Designing a minibinder for a conserved domain protein from Veillonellaceae

How do you cover a greasy patch without stranding the polar groups beside it? This site, on a conserved domain protein from Veillonellaceae, mixes hydrophobic side chains with acidic ones and exposed backbone. An 88-residue minibinder has to replace the hydrogen bonds of any water it pushes aside. Every structure and outcome here is a computer prediction, with no lab measurement behind it.

The target: MISLRQIANTMVEVLQQEIPEVIWQANVMGAQWPKILTGFICCDSIDYTVIAKDRLSGTARFTIEIIHPAPKEETPDIHVIEDYAQKVHKVLLSPWRGQDGTPLDAKVERIQFATPAGINTIGLAILQVQVII

The starting binder: MPIHEIGGRFYIFVKDPDDGVKYFIRFPSRELAEEYLRAMAELGDIDDPEAVRRVRRELRALINQGDLTPEQLIEVLRAMIEALREQQ

Co-folded model of the target and the binder:
């Protein structure tokens, strides 16, 4: 049975391999503002359903945050953030496996973009991801 | 300090007044984010700038480690404030 930590670590490994110019890590509370493109993988929840005696199915929900720091106090280029969000989406559409060989099926449910008001030096993409286990 | 609601999470974006280092904190609810801001305001009222600076630096380290829940972070912050008030 694969754990949520193992899923998050697998996502980090896959994204780091496929998108090596971004720093990927699993961090759920906070961080210093990155100086280069950084992605965070946060576990939100897991819901279990009993599908048979002694068998459970789980839907794990993750948030992937992509932070694009703009250089020199400039406004971030939203197209860079959009391009990387699409790149992450494409990577997650390909099959991937947990450490025990269990196939993982990821689905991006929503992508949201933001430039927080009053803070004009970062751009943020939020991907809400389901993983069936 | 404004609370930004993005993707169902509540973000506080901070620029440290002592060294200009920027960081952020995520909270699962607006209530917890507001509680954190109230505690930070209490810290700012302490008349010992060096101690306040030290607490801010320790908080930033704890946030970067990511080992605490938001509730635990607030509890640690309040314990540090209480300790400072006792030192007078």
């Amino acid at each position: 049975m694969i754990s949520l930590r193992q899923i998050a670590n697998t996502m980090v490994e896959v994204l780091q391999q496929e998108i090596p110019e971004v720093i990927w890590q699993a961090n759920v509370m906070g961080a210093q503002w990155p100086k280069i493109l950084t992605g965070f993988i946060c576990c939100d929840s897991i819901d279990y359903t009993v599908i048979a005696k002694d068998r459970l199915s789980g839907t794990a929900r993750f948030t992937i945050e992509i932070i694009h720091p703009a250089p020199k106090e400039e406004t971030p280029d939203i197209h860079v953030i959009e391009d990387y969000a699409q790149k992450v989406h494409k990577v997650l559409l390909s099959p991937w496996r947990g450490q025990d060989g269990t196939p993982l099926d990821a689905k991006v449910e929503r992508i949201q973009f933001a430039t927080p008001a009053g803070i004009n030096t970062i751009g943020l993409a939020i991907l809400q991801v389901q993983v069936i286990i | 300090m404004p609370i930004h609601e993005i993707g169902g999470r509540f973000y506080i974006f901070v620029k440290d007044p002592d060294d200009g280092v920027k960081y952020f904190i995520r909270f699962p609810s607006r209530e917890l984010a507001e509680e954190y801001l109230r505690a930070m305001a209490e810290l700012g009222d302490i008349d010992d700038p060096e101690a306040v600076r030290r607490v801010r630096r320790e908080l930033r380290a704890l946030i970067n480690q990511g080992d605490l829940t938001p509730e635990q972070l607030i509890e640690v912050l309040r314990a540090m404030i209480e300790a400072l008030r006792e030192q007078q």

Each round makes substitutions in the incumbent, the best design so far, and is judged against it.

We begin in the binder's sheet, where F13 touches target W33, P116 and I119, V21 meets target Q32, and F24 lies against target G30, A31, F40 and I67. If F13V, V21S and F24R were the only differences, would predicted binding stay the same? No, it would decrease, and no reliable pose emerges. Shrinking hydrophobic side chains while pushing a charge into an oily patch probably hurts, though the blame cannot be divided.

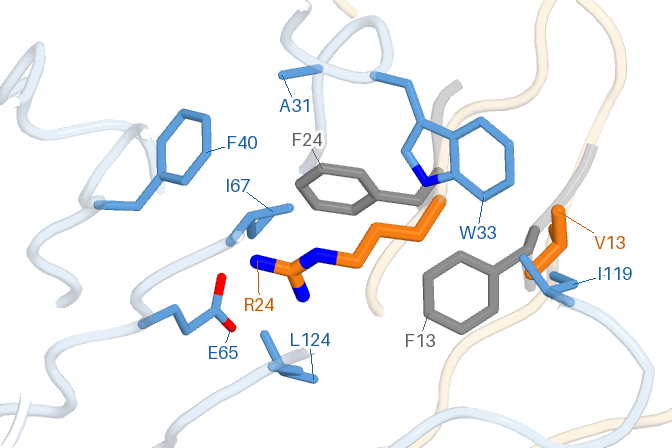
F24R and F13V overlaid on the incumbent's pose near target W33, F40 and I67, with old side chains gray, new ones orange and target residues blue. Dashes in these pictures mark polar contacts in a single prediction; the description keeps to bonds found in a majority of the models.

Binder R26, in the third strand, hydrogen bonds to the target backbone from N27 to M29 and forms a salt bridge with target E65. Is R26E something I'd regret ordering? Probably; predicted binding gets worse. The complex becomes uncertain, plausibly because an acid now faces an acid.

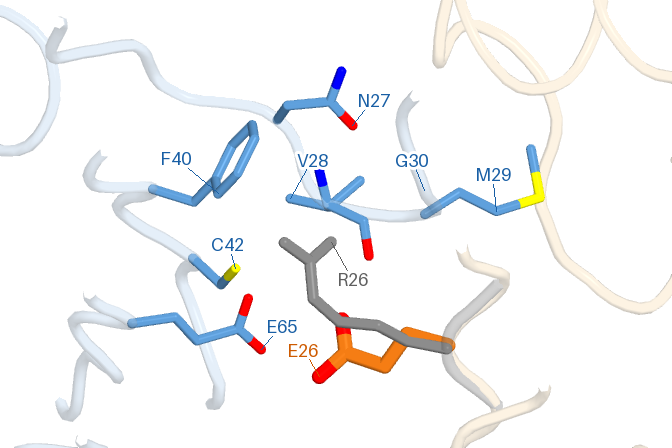
R26E overlaid on the incumbent's pose, beside target V28, M29 and E65.

Binder K22 rests on target W33 and pairs with its backbone, while loop residue I3 and helix residue L32 make no lasting target contact. Do I3L, K22W and L32A strengthen or weaken the modelled complex? Neither. The tryptophan keeps the backbone bond and also reaches target I119, but extra contact brings no clear gain.

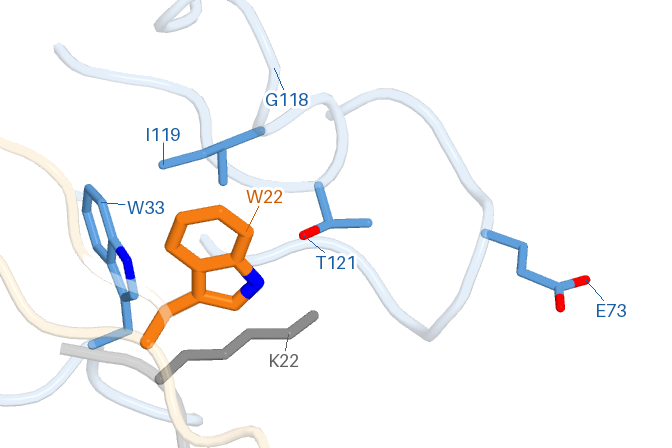
K22W near target W33 and I119.

In the second strand, binder R9 contacts target C42, D44 and T63, and F13 covers the patch around target W33. Binder P70, in the third helix, only grazes target M29. Would one anticipate a drop in predicted binding from R9K, F13L and P70E? No; far better binding is predicted, and this becomes the incumbent. K9 keeps the salt bridge to target D44, L13 retains target W33 and I119, and E70 settles against target M29. Binder I63 also gains a backbone bond to that methionine. Better seating there may help, but no substitution can claim the credit alone.

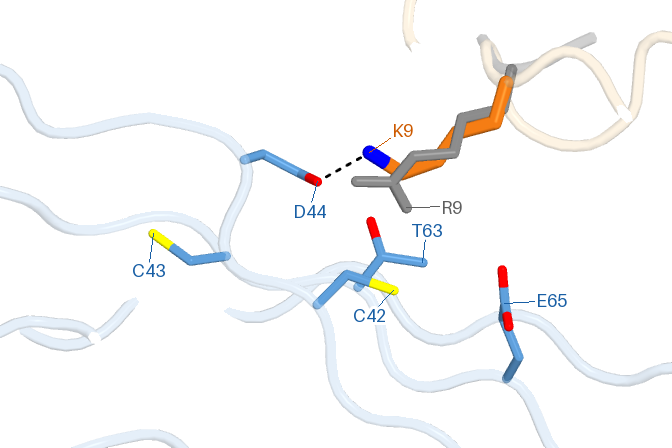
R9K beside target C42, D44 and T63.

Binder L13 and K22 both meet target W33, and L73, in the third helix, touches target M29. Claim: L13W, K22V and L73W improve predicted binding. Agree or disagree? Disagree; the prediction is about equal, so the incumbent stays. W13 adds target P116, V22 keeps the backbone pairing, and W73 still meets the methionine. These positions seem to accommodate different sizes, although gains and losses could cancel.

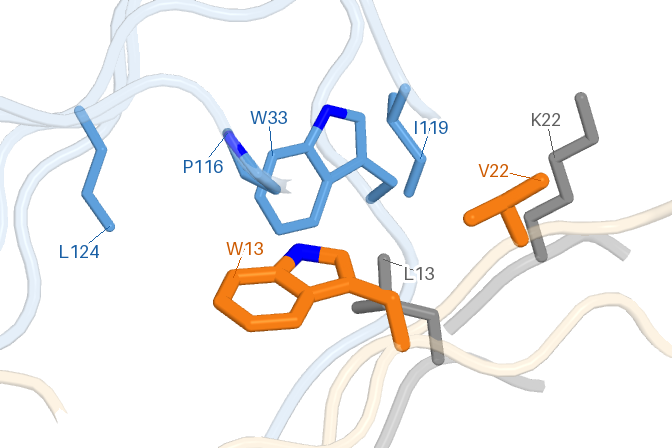
L13W and K22V near target W33, P116 and I119.

L73F alone changes that helix leucine beside target M29. Is the variant predicted to be worse at binding? No, it is predicted to be better, and it takes over as incumbent. F73 keeps the contact, and binder I25 now touches the methionine too, while I63 stops resting on it. An aromatic face plausibly suits this flexible, sulfur-bearing side chain.

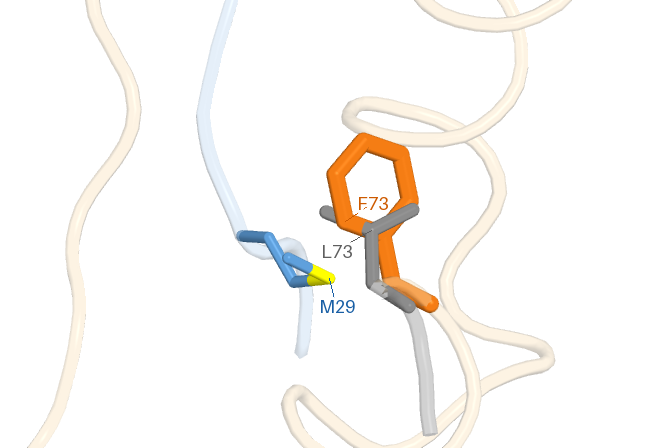
L73F beside target M29.

If F73I, replacing that ring against target M29, were the only difference, would predicted binding hold steady? No, it would fall sharply. Isoleucine still touches the methionine, but binder I63 loses its backbone bond there and F24 loses target I67. Branching close to the backbone may fit this helix poorly and shift its neighbors.

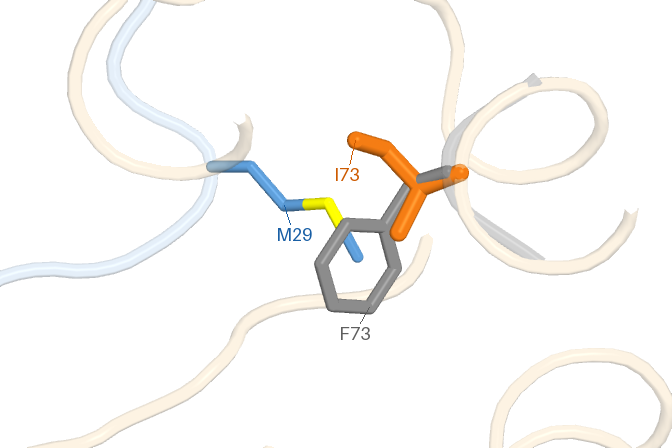
F73I beside target M29.

Binder F24 covers target F40 and I67, I63 in the second helix bonds to the backbone of target M29 and G30, and E70 leans on target M29. Would I regret ordering F24L, I63F and E70D? Probably; predicted binding is far worse, with no trustworthy pose. Lost aromatic surface, crowding and shorter reach are all possible causes.

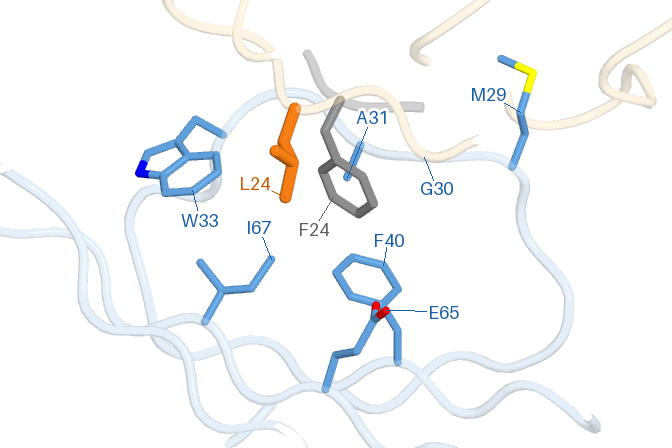
F24L near target A31, F40 and I67.

Binder K9 pairs with target D44, while I63 and N64 hold the target backbone around G30, N64 also bonding to target Q25. Do K9R, I63A and N64D strengthen or weaken the predicted complex? They weaken it greatly, leaving its arrangement unresolved. Arginine made the salt bridge in the starting design, so I suspect the helix changes, especially since aspartate lacks asparagine's hydrogen bond donor.

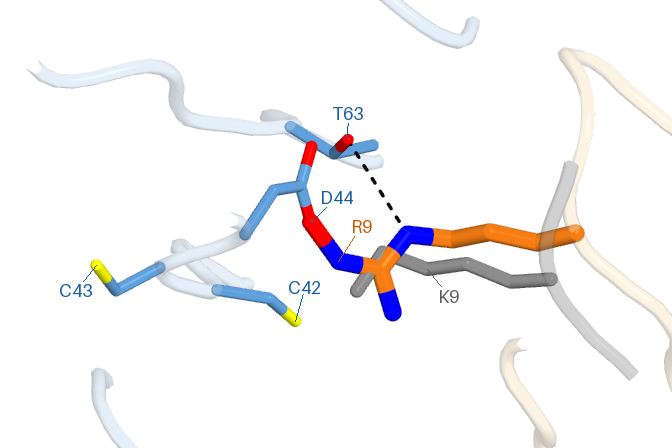
K9R near target C42, D44 and T63.

Binder R26 pairs with target E65, F73 lies on target M29, and loop residue L68 brushes that methionine. Would one anticipate a loss of predicted binding from R26V, L68I and F73D? Yes, much weaker binding is predicted, and the model finds no convincing placement. Either removing the salt bridge or putting an acid against methionine could explain it.

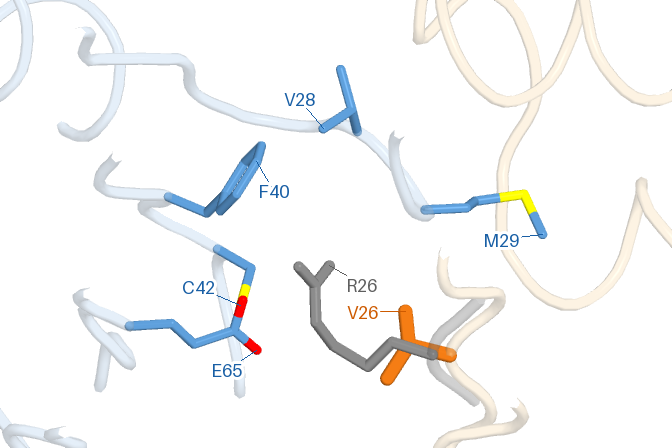
R26V overlaid on the incumbent's pose, near target V28, C42 and E65.

R26Y alone replaces the arginine reaching target E65 and the backbone of target V28. Claim: this variant is predicted to bind better. Agree or disagree? Disagree; it is predicted to bind far worse, without a dependable pose. Tyrosine offers bulk and a hydroxyl but no positive charge, something every replacement tried here lacks.

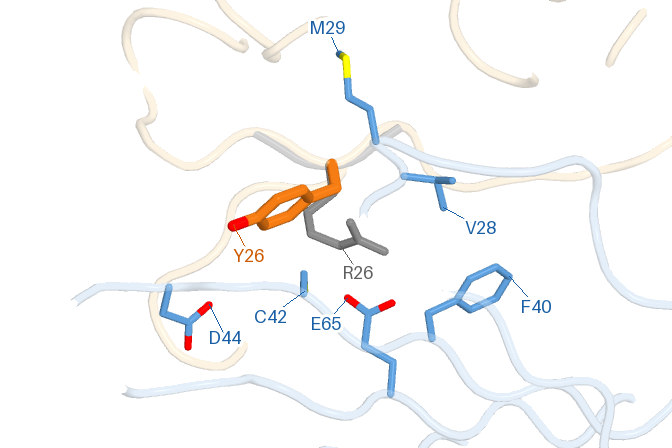
R26Y overlaid on the incumbent's pose, near target V28, C42 and E65.

Binder Y23, in the third strand, rests against target Q32. Is Y23H expected to be worse at binding? Yes, the prediction is worse. Histidine keeps that contact and adds target A31, but hydrogen bonds vanish between binder G7 and target Q128 and between binder N64 and target G30. The local contacts do not explain those losses.

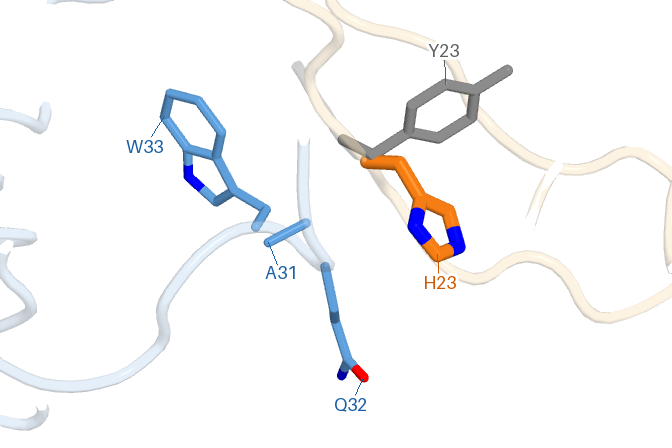
Y23H beside target A31, Q32 and W33.

Binder K22 pairs with the backbone of target W33, loop residue T69 skims target M29, and M1 has no regular partner. If M1Q, K22P and T69S were the only differences, would predicted binding be unchanged? No, it would drop steeply, and the pose is uncertain. Proline is the likeliest culprit, since it lacks a backbone NH and disrupts strands.

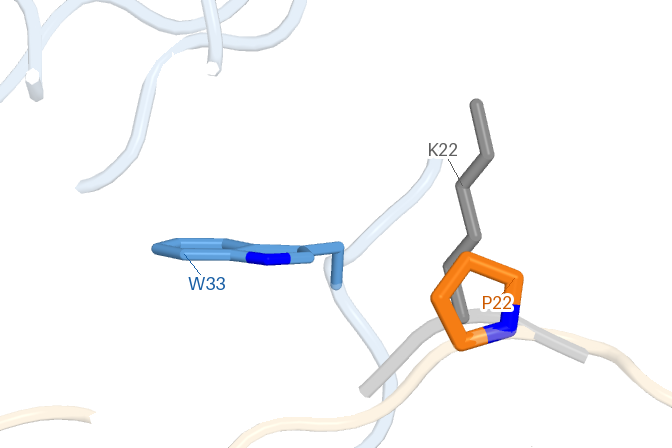
K22P beside target W33.

Binder F24 sits on target F40 and I67, N64 bonds to target Q25 and G30, and loop residue Q65 lightly touches target V28. Would I regret ordering F24H, N64Y and Q65L? Probably; modelled binding gets much worse. H24 keeps its backbone bond to target A31 but loses F40 and I67. Y64 lies along target G30 to Q32 without the asparagine's hydrogen bonds, and L65 only brushes target N27. Both lost packing and lost bonds may contribute.

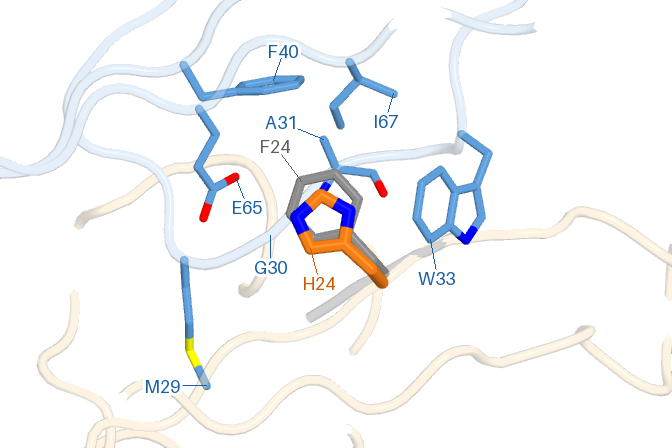
F24H near target A31, W33, F40 and I67.

Binder Y11, in the second strand, hydrogen bonds to target E65, L13 touches target W33 and I119, and F73 meets target M29. Do Y11L, L13Y and F73Q strengthen or weaken the modelled complex? They weaken it severely in the prediction, which yields no credible pose. A hydrogen bond donor disappears and polar groups enter hydrophobic spots, any of which might matter.

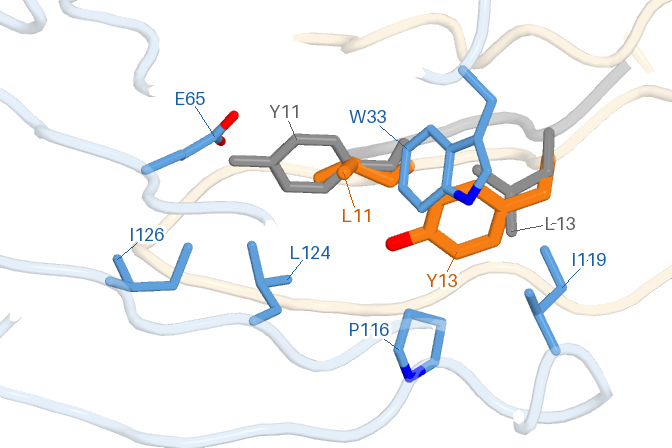
L13Y and Y11L near target W33, E65 and I119.

L13H changes only the leucine against target W33 and I119. Would one anticipate poorer predicted binding? Yes, weaker binding is predicted. Histidine touches target W33 and P116 but loses I119, and binder Y23 and I25 lose their contacts too. Its polar ring probably suits this greasy patch less well.

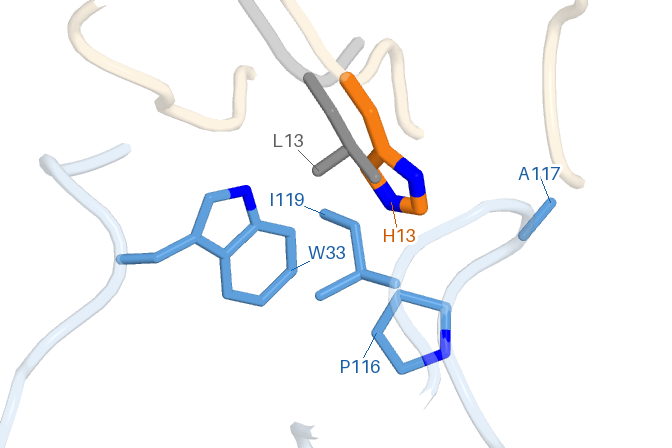
L13H near target W33, P116 and I119.

Binder I25, in the third strand, presses against target M29. Claim: I25L improves modelled binding. Agree or disagree? Disagree; predicted binding is far worse. Leucine only grazes target M29 and G30, binder I63 loses its backbone bonds to both, and N64 loses target Q25. Isoleucine's shape may support the strand and keep the second helix aligned.

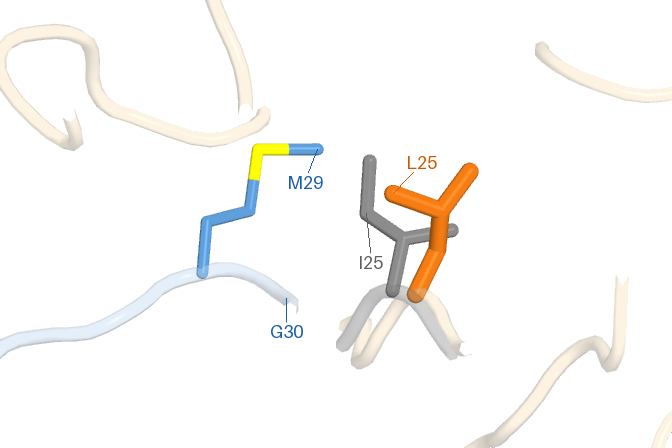
I25L beside target M29 and G30.

The best design overall carries R9K, F13L, P70E and L73F. It is predicted to bind far better than the start, and its modelled interface is a confident one.

Its sequence: MPIHEIGGKFYILVKDPDDGVKYFIRFPSRELAEEYLRAMAELGDIDDPEAVRRVRRELRALINQGDLTEEQFIEVLRAMIEALREQQ

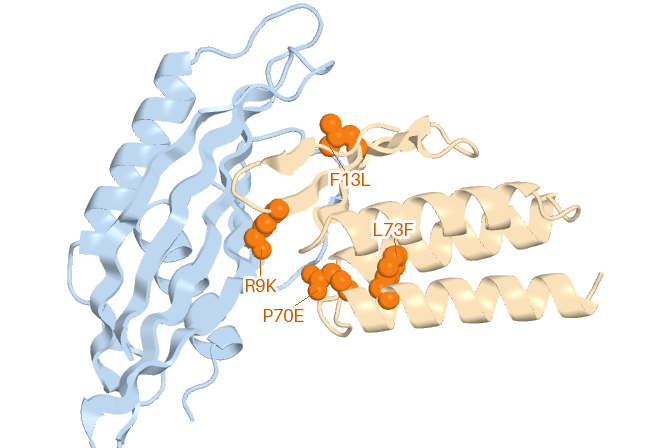
The final complex, with the target pale blue, the binder pale orange and side chains that differ from the start as orange spheres.

What does this target want? The predictions favor a strand that pairs with its backbone through binder positions 22, 24 and 26, with I63 and N64 adding hydrogen bonds from a helix. Around target M29 they favor binder I25 and F73, where even other hydrophobic side chains can fare badly. For the target's acids, they favor arginine at binder 26 facing E65 and a positive charge at 9 facing D44, with Y11 retained as another partner for E65. They also favor keeping Y23 and a hydrophobic residue at 13. The support for binder F24, Y11, K9, I63, N64 and E70 is less direct, since those positions only change in groups. Position 22 appears tolerant, though proline is best avoided. So are uncharged or acidic residues at 26, histidine at 13 or 23, and polar groups against the target's oily patches.